Researcher: We have a 73-residue minibinder against a barstar (barnase inhibitor) domain-containing protein.

Target: MSAHRFDLDLTQPAQSGVYFVGTADLDRLAKAARRDELQVCRTDLGGCADKHELLQRLAVSLTLPASFGHNWDALADCLRDMGWLPAWGYVLLFERGDDLRNAAPEDFTTLLGVLDDAATFGADHDKPWFAFLALPDEAFDGS

Starting binder: PPERVEQRVRVRFADGREVEGVLVREDGRLYVEVEGRRYPVRRMNILIRSDRVLVRVRDPDGNLIRASYDRED

Backbone model:
């Protein structure tokens, strides 16, 4: 396998961020993240229609504390301090990301913002923090 | 001195023209450079596949610029 200068290095905090990926690439990313001993959390957004359902699925996939308030501010706080899942870095994988985008575009945009803020915070604190959202090519090409 | 990493890309403009450009990472910031212009790239403008990487940015007039390169695996 050829090394590519722009290939992501999941161990580099400076590369932390929110990325879109092809659906077929999530397992490869999960494998790479686990090889580097990063905490991997997978959330399936298939059929996810709104914020309420999204936050319930995240509470399960991230094993959020029982005190989680099920709102955006609570999610943002949790993602900046994941003390219940202690790890040197984090990789969040979202399957079928286009379902939420299609059903609730404003909630999707807010989710991206919350994830981006968490990744920025992680990078600022020398912690790799990545979110990968799977989209089919046509959903990415459609703008 | 700033670190600069470059990747050759194929750039397709909204009018269908295809030209060669460069995806650049410089001091942690990403740009597409093409025809003497530099367009900032956010990480959410990127889609990563096993076989290639796609980048989508907009020029100041809102026109879509698509860039891509093949991943060598």
């Amino acid at each position: 396998m050829s090394a590519h200068r722009f290939d992501l290095d999941l161990t580099q905090p400076a590369q932390s961020g929110v990325y879109f990926v092809g659906t077929a690439d999530l397992d490869r990313l999960a494998k790479a993240a686990r090889r580097d001993e990063l905490q991997v959390c997978r959330t399936d957004l298939g059929g996810c229609a709104d914020k309420h359902e999204l936050l319930q699925r995240l509470a399960v996939s991230l094993t959020l504390p029982a005190s989680f308030g099920h709102n955006w501010d609570a999610l943002a706080d949790c993602l900046r301090d994941m003390g219940w899942l202690p790890a040197w870095g984090y990789v969040l994988l979202f399957e079928r990301g286009d379902d939420l985008r299609n059903a609730a575009p404003e909630d999707f945009t807010t989710l991206l913002g919350v994830l981006d803020d968490a990744a920025t915070f992680g990078a600022d604190h020398d912690k790799p923090w990545f979110a990968f959202l799977a989209l089919p090519d046509e959903a990415f090409d459609g703008s | 001195p700033p670190e600069r990493v470059e990747q050759r890309v194929r750039v397709r403009f909204a009018d269908g023209r295809e030209v060669e450009g460069v995806l650049v990472r410089e001091d942690g910031r990403l740009y597409v450079e093409v025809e003497g212009r530099r367009y900032p790239v956010r990480r959410m403008n990127i889609l990563i596949r096993s076989d290639r990487v796609l980048v989508r940015v907009r020029d100041p007039d809102g026109n879509l610029i698509r860039a891509s390169y093949d991943r060598e695996d």

How does it sit?

Modeller: All structures and binding outcomes here are computed, not measured. The binder's fifth strand pairs with a target strand, I46 and I48 making backbone hydrogen bonds to target F20. Binder M44, L47 and I48 cover nearby hydrophobic side chains. Binder V5, Q7, L23, R25 and L30 gather around target F6, while R49, R56 and R66 reach the target's acidic tail.

Researcher: What does R43I/R66N do in the first round?

Modeller: It is predicted to weaken binding. Binder loop residue R43 hydrogen-bonded to target Y19, and R66 to the backbone of target D141. No reliable pose emerges; losing either long, charged side chain could be responsible.

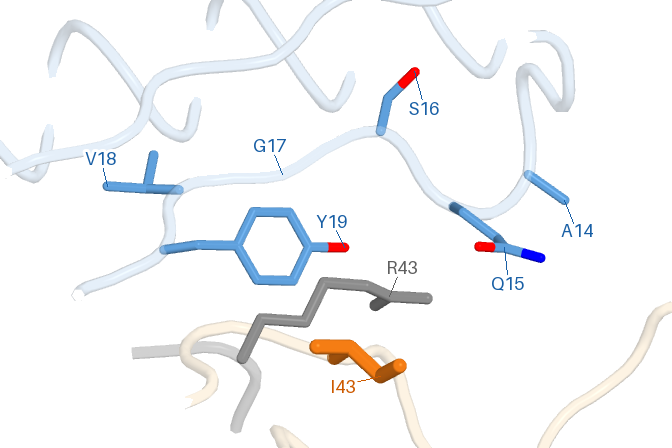
R43I beside target A14, S16 and Y19, with the old side chain gray, the new one orange and target residues blue. The close-ups each come from a single predicted structure, whose polar contacts are dashed; the text counts only contacts that most of the models share.

Researcher: And R43K/Y69K?

Modeller: Predicted binding is much stronger, and this becomes the parent sequence. Binder K43 still rests against target Y19, but now hydrogen-bonds to the backbone of target A14 and S16. Lysine's compact amine may suit those carbonyls. Position 69 only grazes the target before and after, so K43 is the likelier cause, though it isn't isolated.

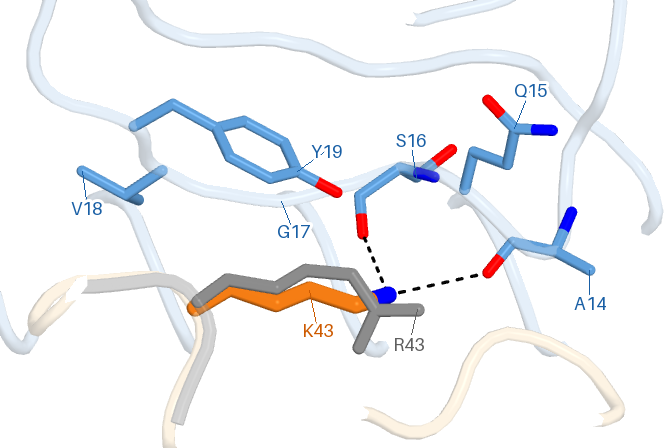
R43K with target A14, S16 and Y19.

Researcher: How about R25D/K43S/I46L/D51N?

Modeller: It underperforms badly in silico, with no dependable pose. Serine is probably too short for K43's hydrogen bonds, and binder R25, which lay against target F6 and Q15, turns short and acidic. I46 was in the paired strand and D51 at the fringe; their shares are unknown.

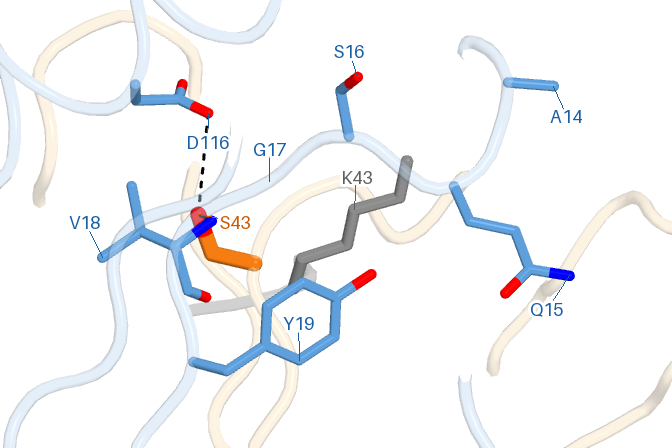
K43S near target A14, S16 and Y19.

Researcher: What happens with V5L/D51E/R52K/R71K?

Modeller: The predicted effect is strongly negative, and the pose becomes uncertain. Binder R52 formed a salt bridge with target D137, while V5, D51 and R71 met the target's N-terminal segment. Every charge is preserved, so shape or reach may matter.

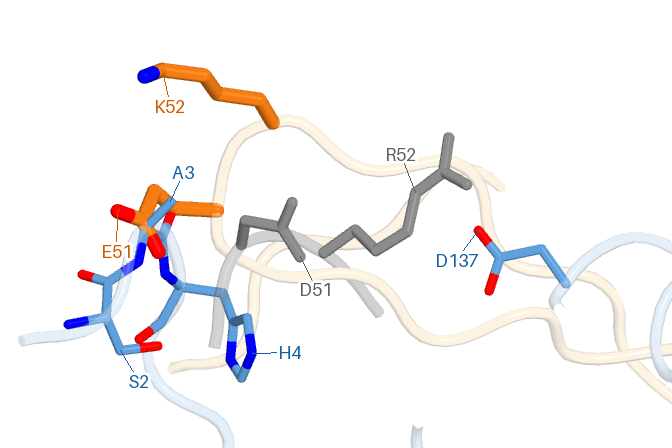
R52K and D51E near target H4 and D137, with the variant laid onto the parent's pose.

Researcher: And the single mutation I48L?

Modeller: Predicted binding is weaker. Leucine keeps the contacts with target L8, Y19 and F20. Elsewhere binder S50 gains a hydrogen bond, but I46 leaves target Y19, and R52 and R56 each lose contact at the edges. In this setting, moving the side chain's branch may shift the neighbours.

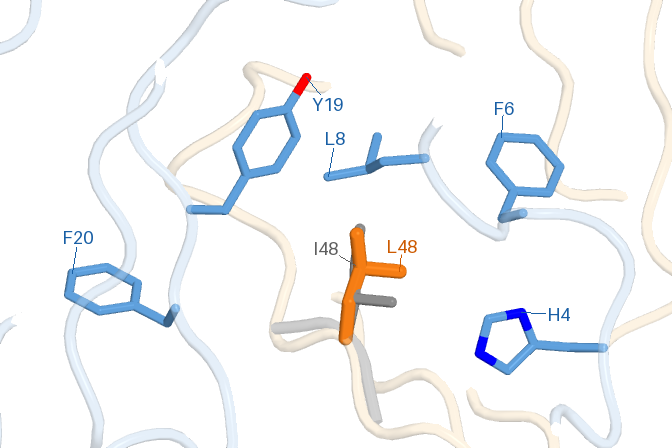
I48L among target F6, L8, Y19 and F20.

Researcher: What about R71Y?

Modeller: That is predicted to strengthen binding, and it joins the parent sequence. Near the binder's C-terminus, arginine touched target A3; tyrosine lies against target R5 and hydrogen-bonds to the F6 backbone. Binder I46 and I48 also gain contact with F6, although V5 loses it. A neutral ring plausibly suits the target's arginine better than another positive charge.

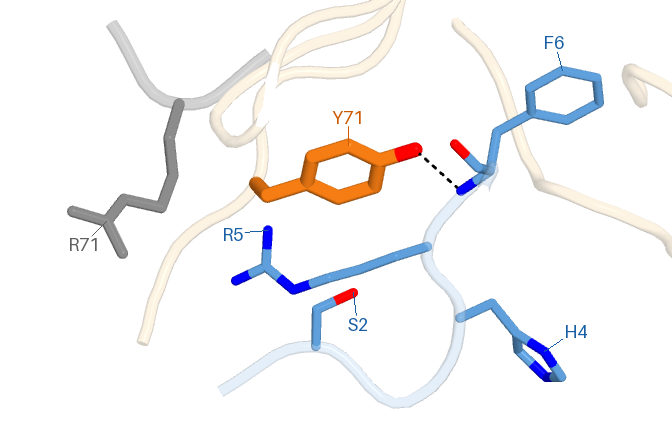
R71Y beside target R5 and F6, with the earlier binder laid onto the variant's pose.

Researcher: How does E6S/K43R/L47I/R66F fare?

Modeller: Predicted binding is far weaker, without a trustworthy pose. Binder E6 was peripheral, but K43 and R66 bonded to target backbone, and L47 nestled against target F20, V21 and F140. Several anchors change together, so none can be singled out.

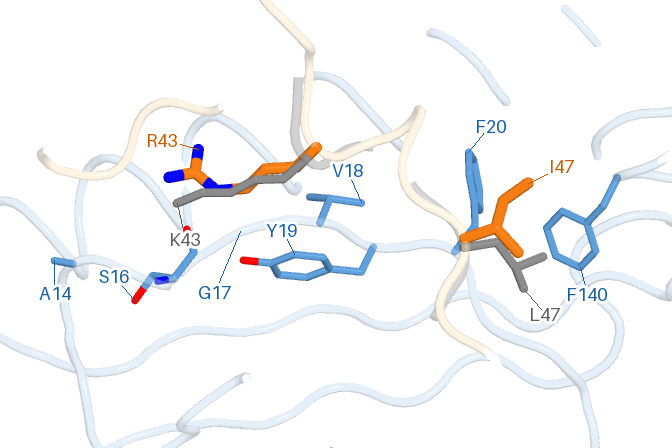
K43R and L47I with target S16, Y19, F20 and F140.

Researcher: And E6Q/L47A/R49E/D73E?

Modeller: It is predicted to weaken binding sharply, and no clear placement results. Alanine would leave L47's hydrophobic patch underfilled, and glutamate replaces binder R49's salt bridge to target D137 with likely repulsion. Both seem likelier causes than the mutations near the chain ends.

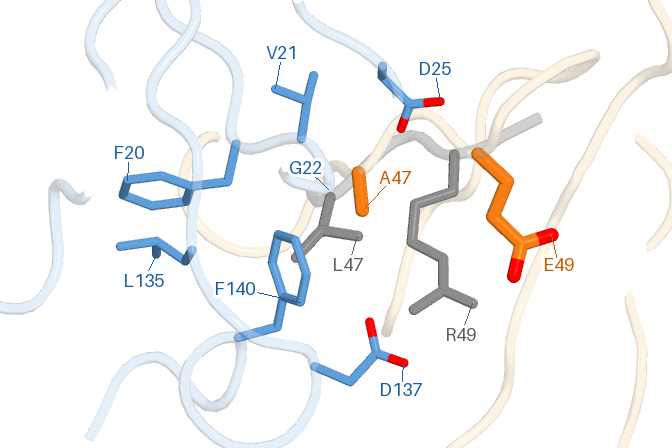
L47A and R49E near target F20, V21, D137 and F140.

Researcher: What does I46S/Y71L give?

Modeller: A large negative predicted effect, with the pose unresolved. Serine offers little to cover target F6 and Y19 as binder I46 did, and leucine lacks Y71's ring and hydroxyl. Either loss could matter.

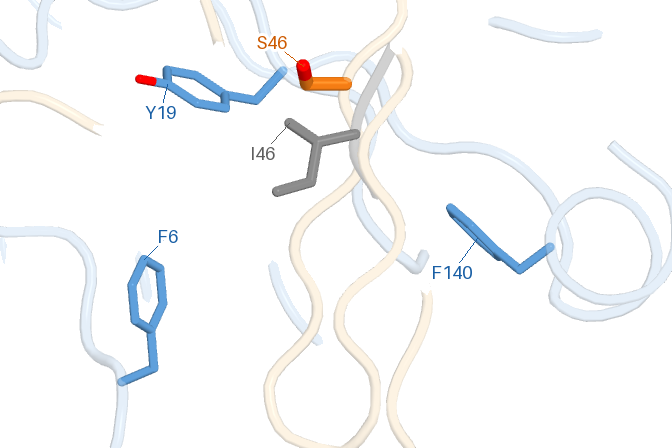
I46S with target F6, Y19 and F140.

Researcher: What about E3K/K43R/I48V/Y71F?

Modeller: This underperforms by a wide margin in silico and finds no convincing pose. Valine shrinks the binder's cover over target F6, L8 and Y19, phenylalanine drops Y71's hydroxyl, and K43's amine is replaced. Binder E3 only brushed the target. The causes can't be separated.

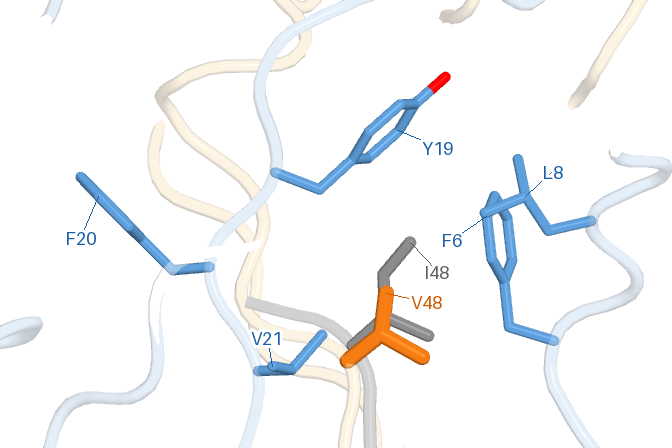
I48V among target F6, L8 and Y19.

Researcher: And S50H/R56G?

Modeller: Predicted binding falls steeply, though a pose persists. Binder H50 keeps serine's backbone bonds, adds a hydrogen bond to target D25 and touches target R28. Glycine, however, gives up R56's hold on target F140 and D141, and may loosen its own strand. I infer that this outweighs any gain from histidine.

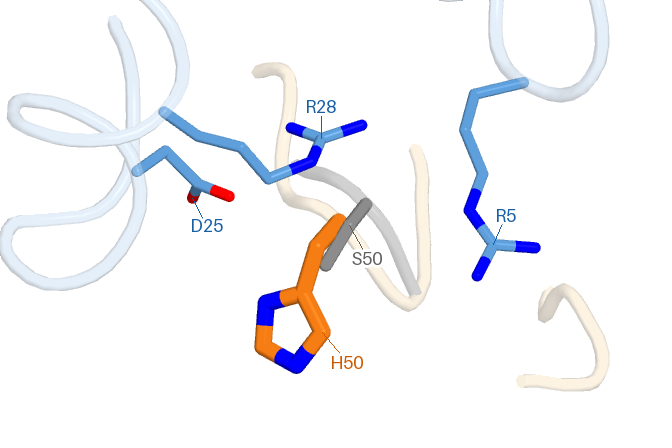
S50H beside target R5, D25 and R28.

Researcher: What does L47M do alone?

Modeller: The predicted effect is negative. Methionine meets the same target F20, V21 and F140. Binder Y71 gains target H4, but I48 slips off target F6 and R56 stops resting on D141. Leucine's less flexible, branched shape may seat the strand better.

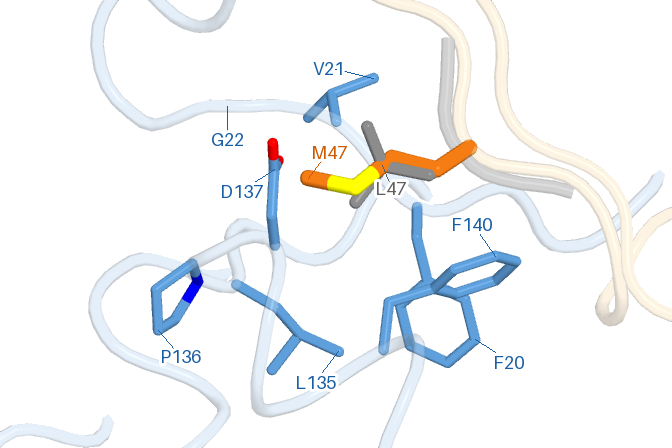
L47M against target F20, V21 and F140.

Researcher: And I46Q?

Modeller: It is predicted to weaken binding greatly, leaving no credible pose. Glutamine could still pair through its backbone with target F20, but puts a polar amide where isoleucine met target F6 and Y19. That suggests this position needs a hydrophobic side chain.

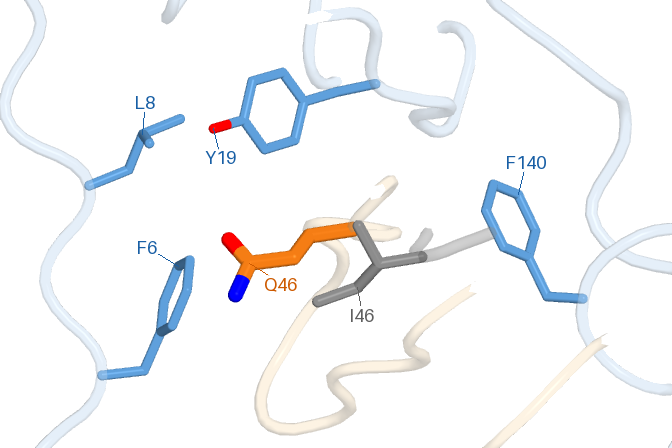
I46Q near target F6, L8 and Y19.

Researcher: How about Q7E/R49K/R52F/R66Y?

Modeller: Predicted binding is much weaker, and the placement is unreliable. Binder R49 and R52 both formed salt bridges with target D137, R66 bonded to the D141 backbone, and Q7 touched target H4. Shedding positive charge while adding a glutamate probably suits the acidic tail poorly.

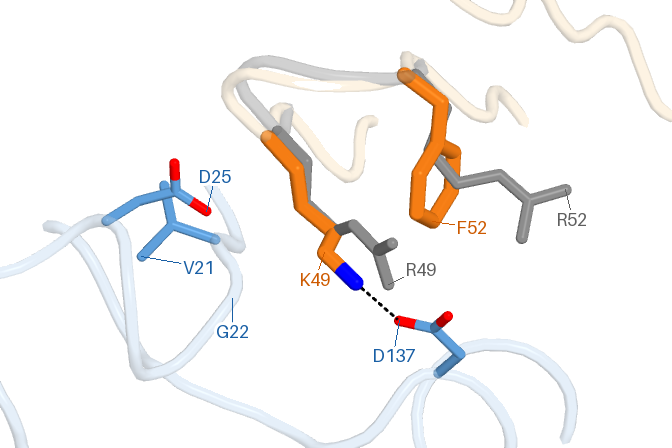
R49K and R52F near target D25 and D137.

Researcher: What comes of L30V/I46L/I48L/K69Y?

Modeller: It outperforms the parent sequence in silico and replaces it. Both binder leucines keep the pairing with target F20 and contact with Y19, and L48 still meets L8. They and V30 draw away from target F6, while binder R49 settles against D137. Position 69 has no lasting contact either way. These contacts don't explain the gain well. I48L alone lowered predicted binding earlier, so its effect may depend on its neighbours.

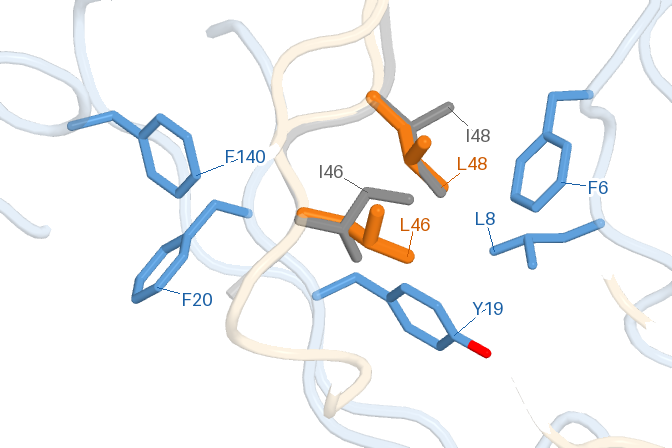
I48L and I46L with target F6, L8, Y19 and F20.

Researcher: And K43R/L46I/R56L/Y71K?

Modeller: The predicted effect is heavily negative, with no settled pose. Leucine cannot make binder R56's hydrogen bonds to the backbone of target D141 and S143, and lysine puts positive charge where Y71 lay against target R5. Binder K43 and L46, both against target Y19, change too, so the blame is unresolved.

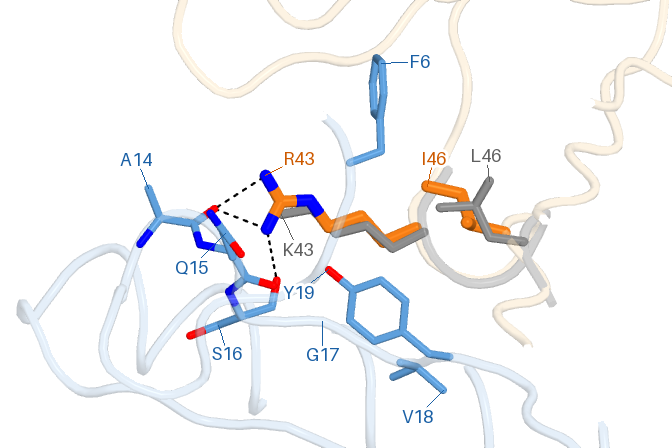
K43R and L46I near target A14, S16 and Y19.

Researcher: Which design is best overall?

Modeller: The one from round 15, with a confidently modelled interface and far stronger predicted binding than the start. It carries L30V/R43K/I46L/I48L/R71Y, position 69 having returned to tyrosine.

Final binder: PPERVEQRVRVRFADGREVEGVLVREDGRVYVEVEGRRYPVRKMNLLLRSDRVLVRVRDPDGNLIRASYDYED

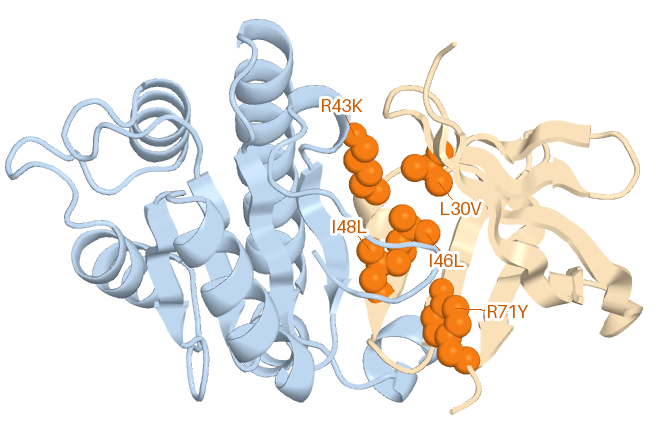
The whole final complex, with the target pale blue, the binder pale orange and side chains that differ from the start as orange spheres.

Researcher: So what does this target want from a binder?

Modeller: The predictions favor a strand paired with target V18 and F20, with hydrophobic side chains at binder positions 44, 46, 47 and 48. Leucine beats methionine at 47, against target F20, V21 and F140. Leucines at 46 and 48 help only as part of a combination, as far as these rounds show.

Around that strand, they favor lysine at binder 43 for the backbone of target A14 and S16, and tyrosine at 71 against target R5. The best design also keeps arginines at binder 49 and 52 for target D137, and at 56 and 66 for the tail around F140 and D141.

They disfavor polar or small residues in the paired strand, acidic residues facing D137, and stripping out those arginines. The evidence is firmest for positions 46, 47, 48 and 71, which were each mutated alone; the rest is inferred from combined mutations and modelled contacts.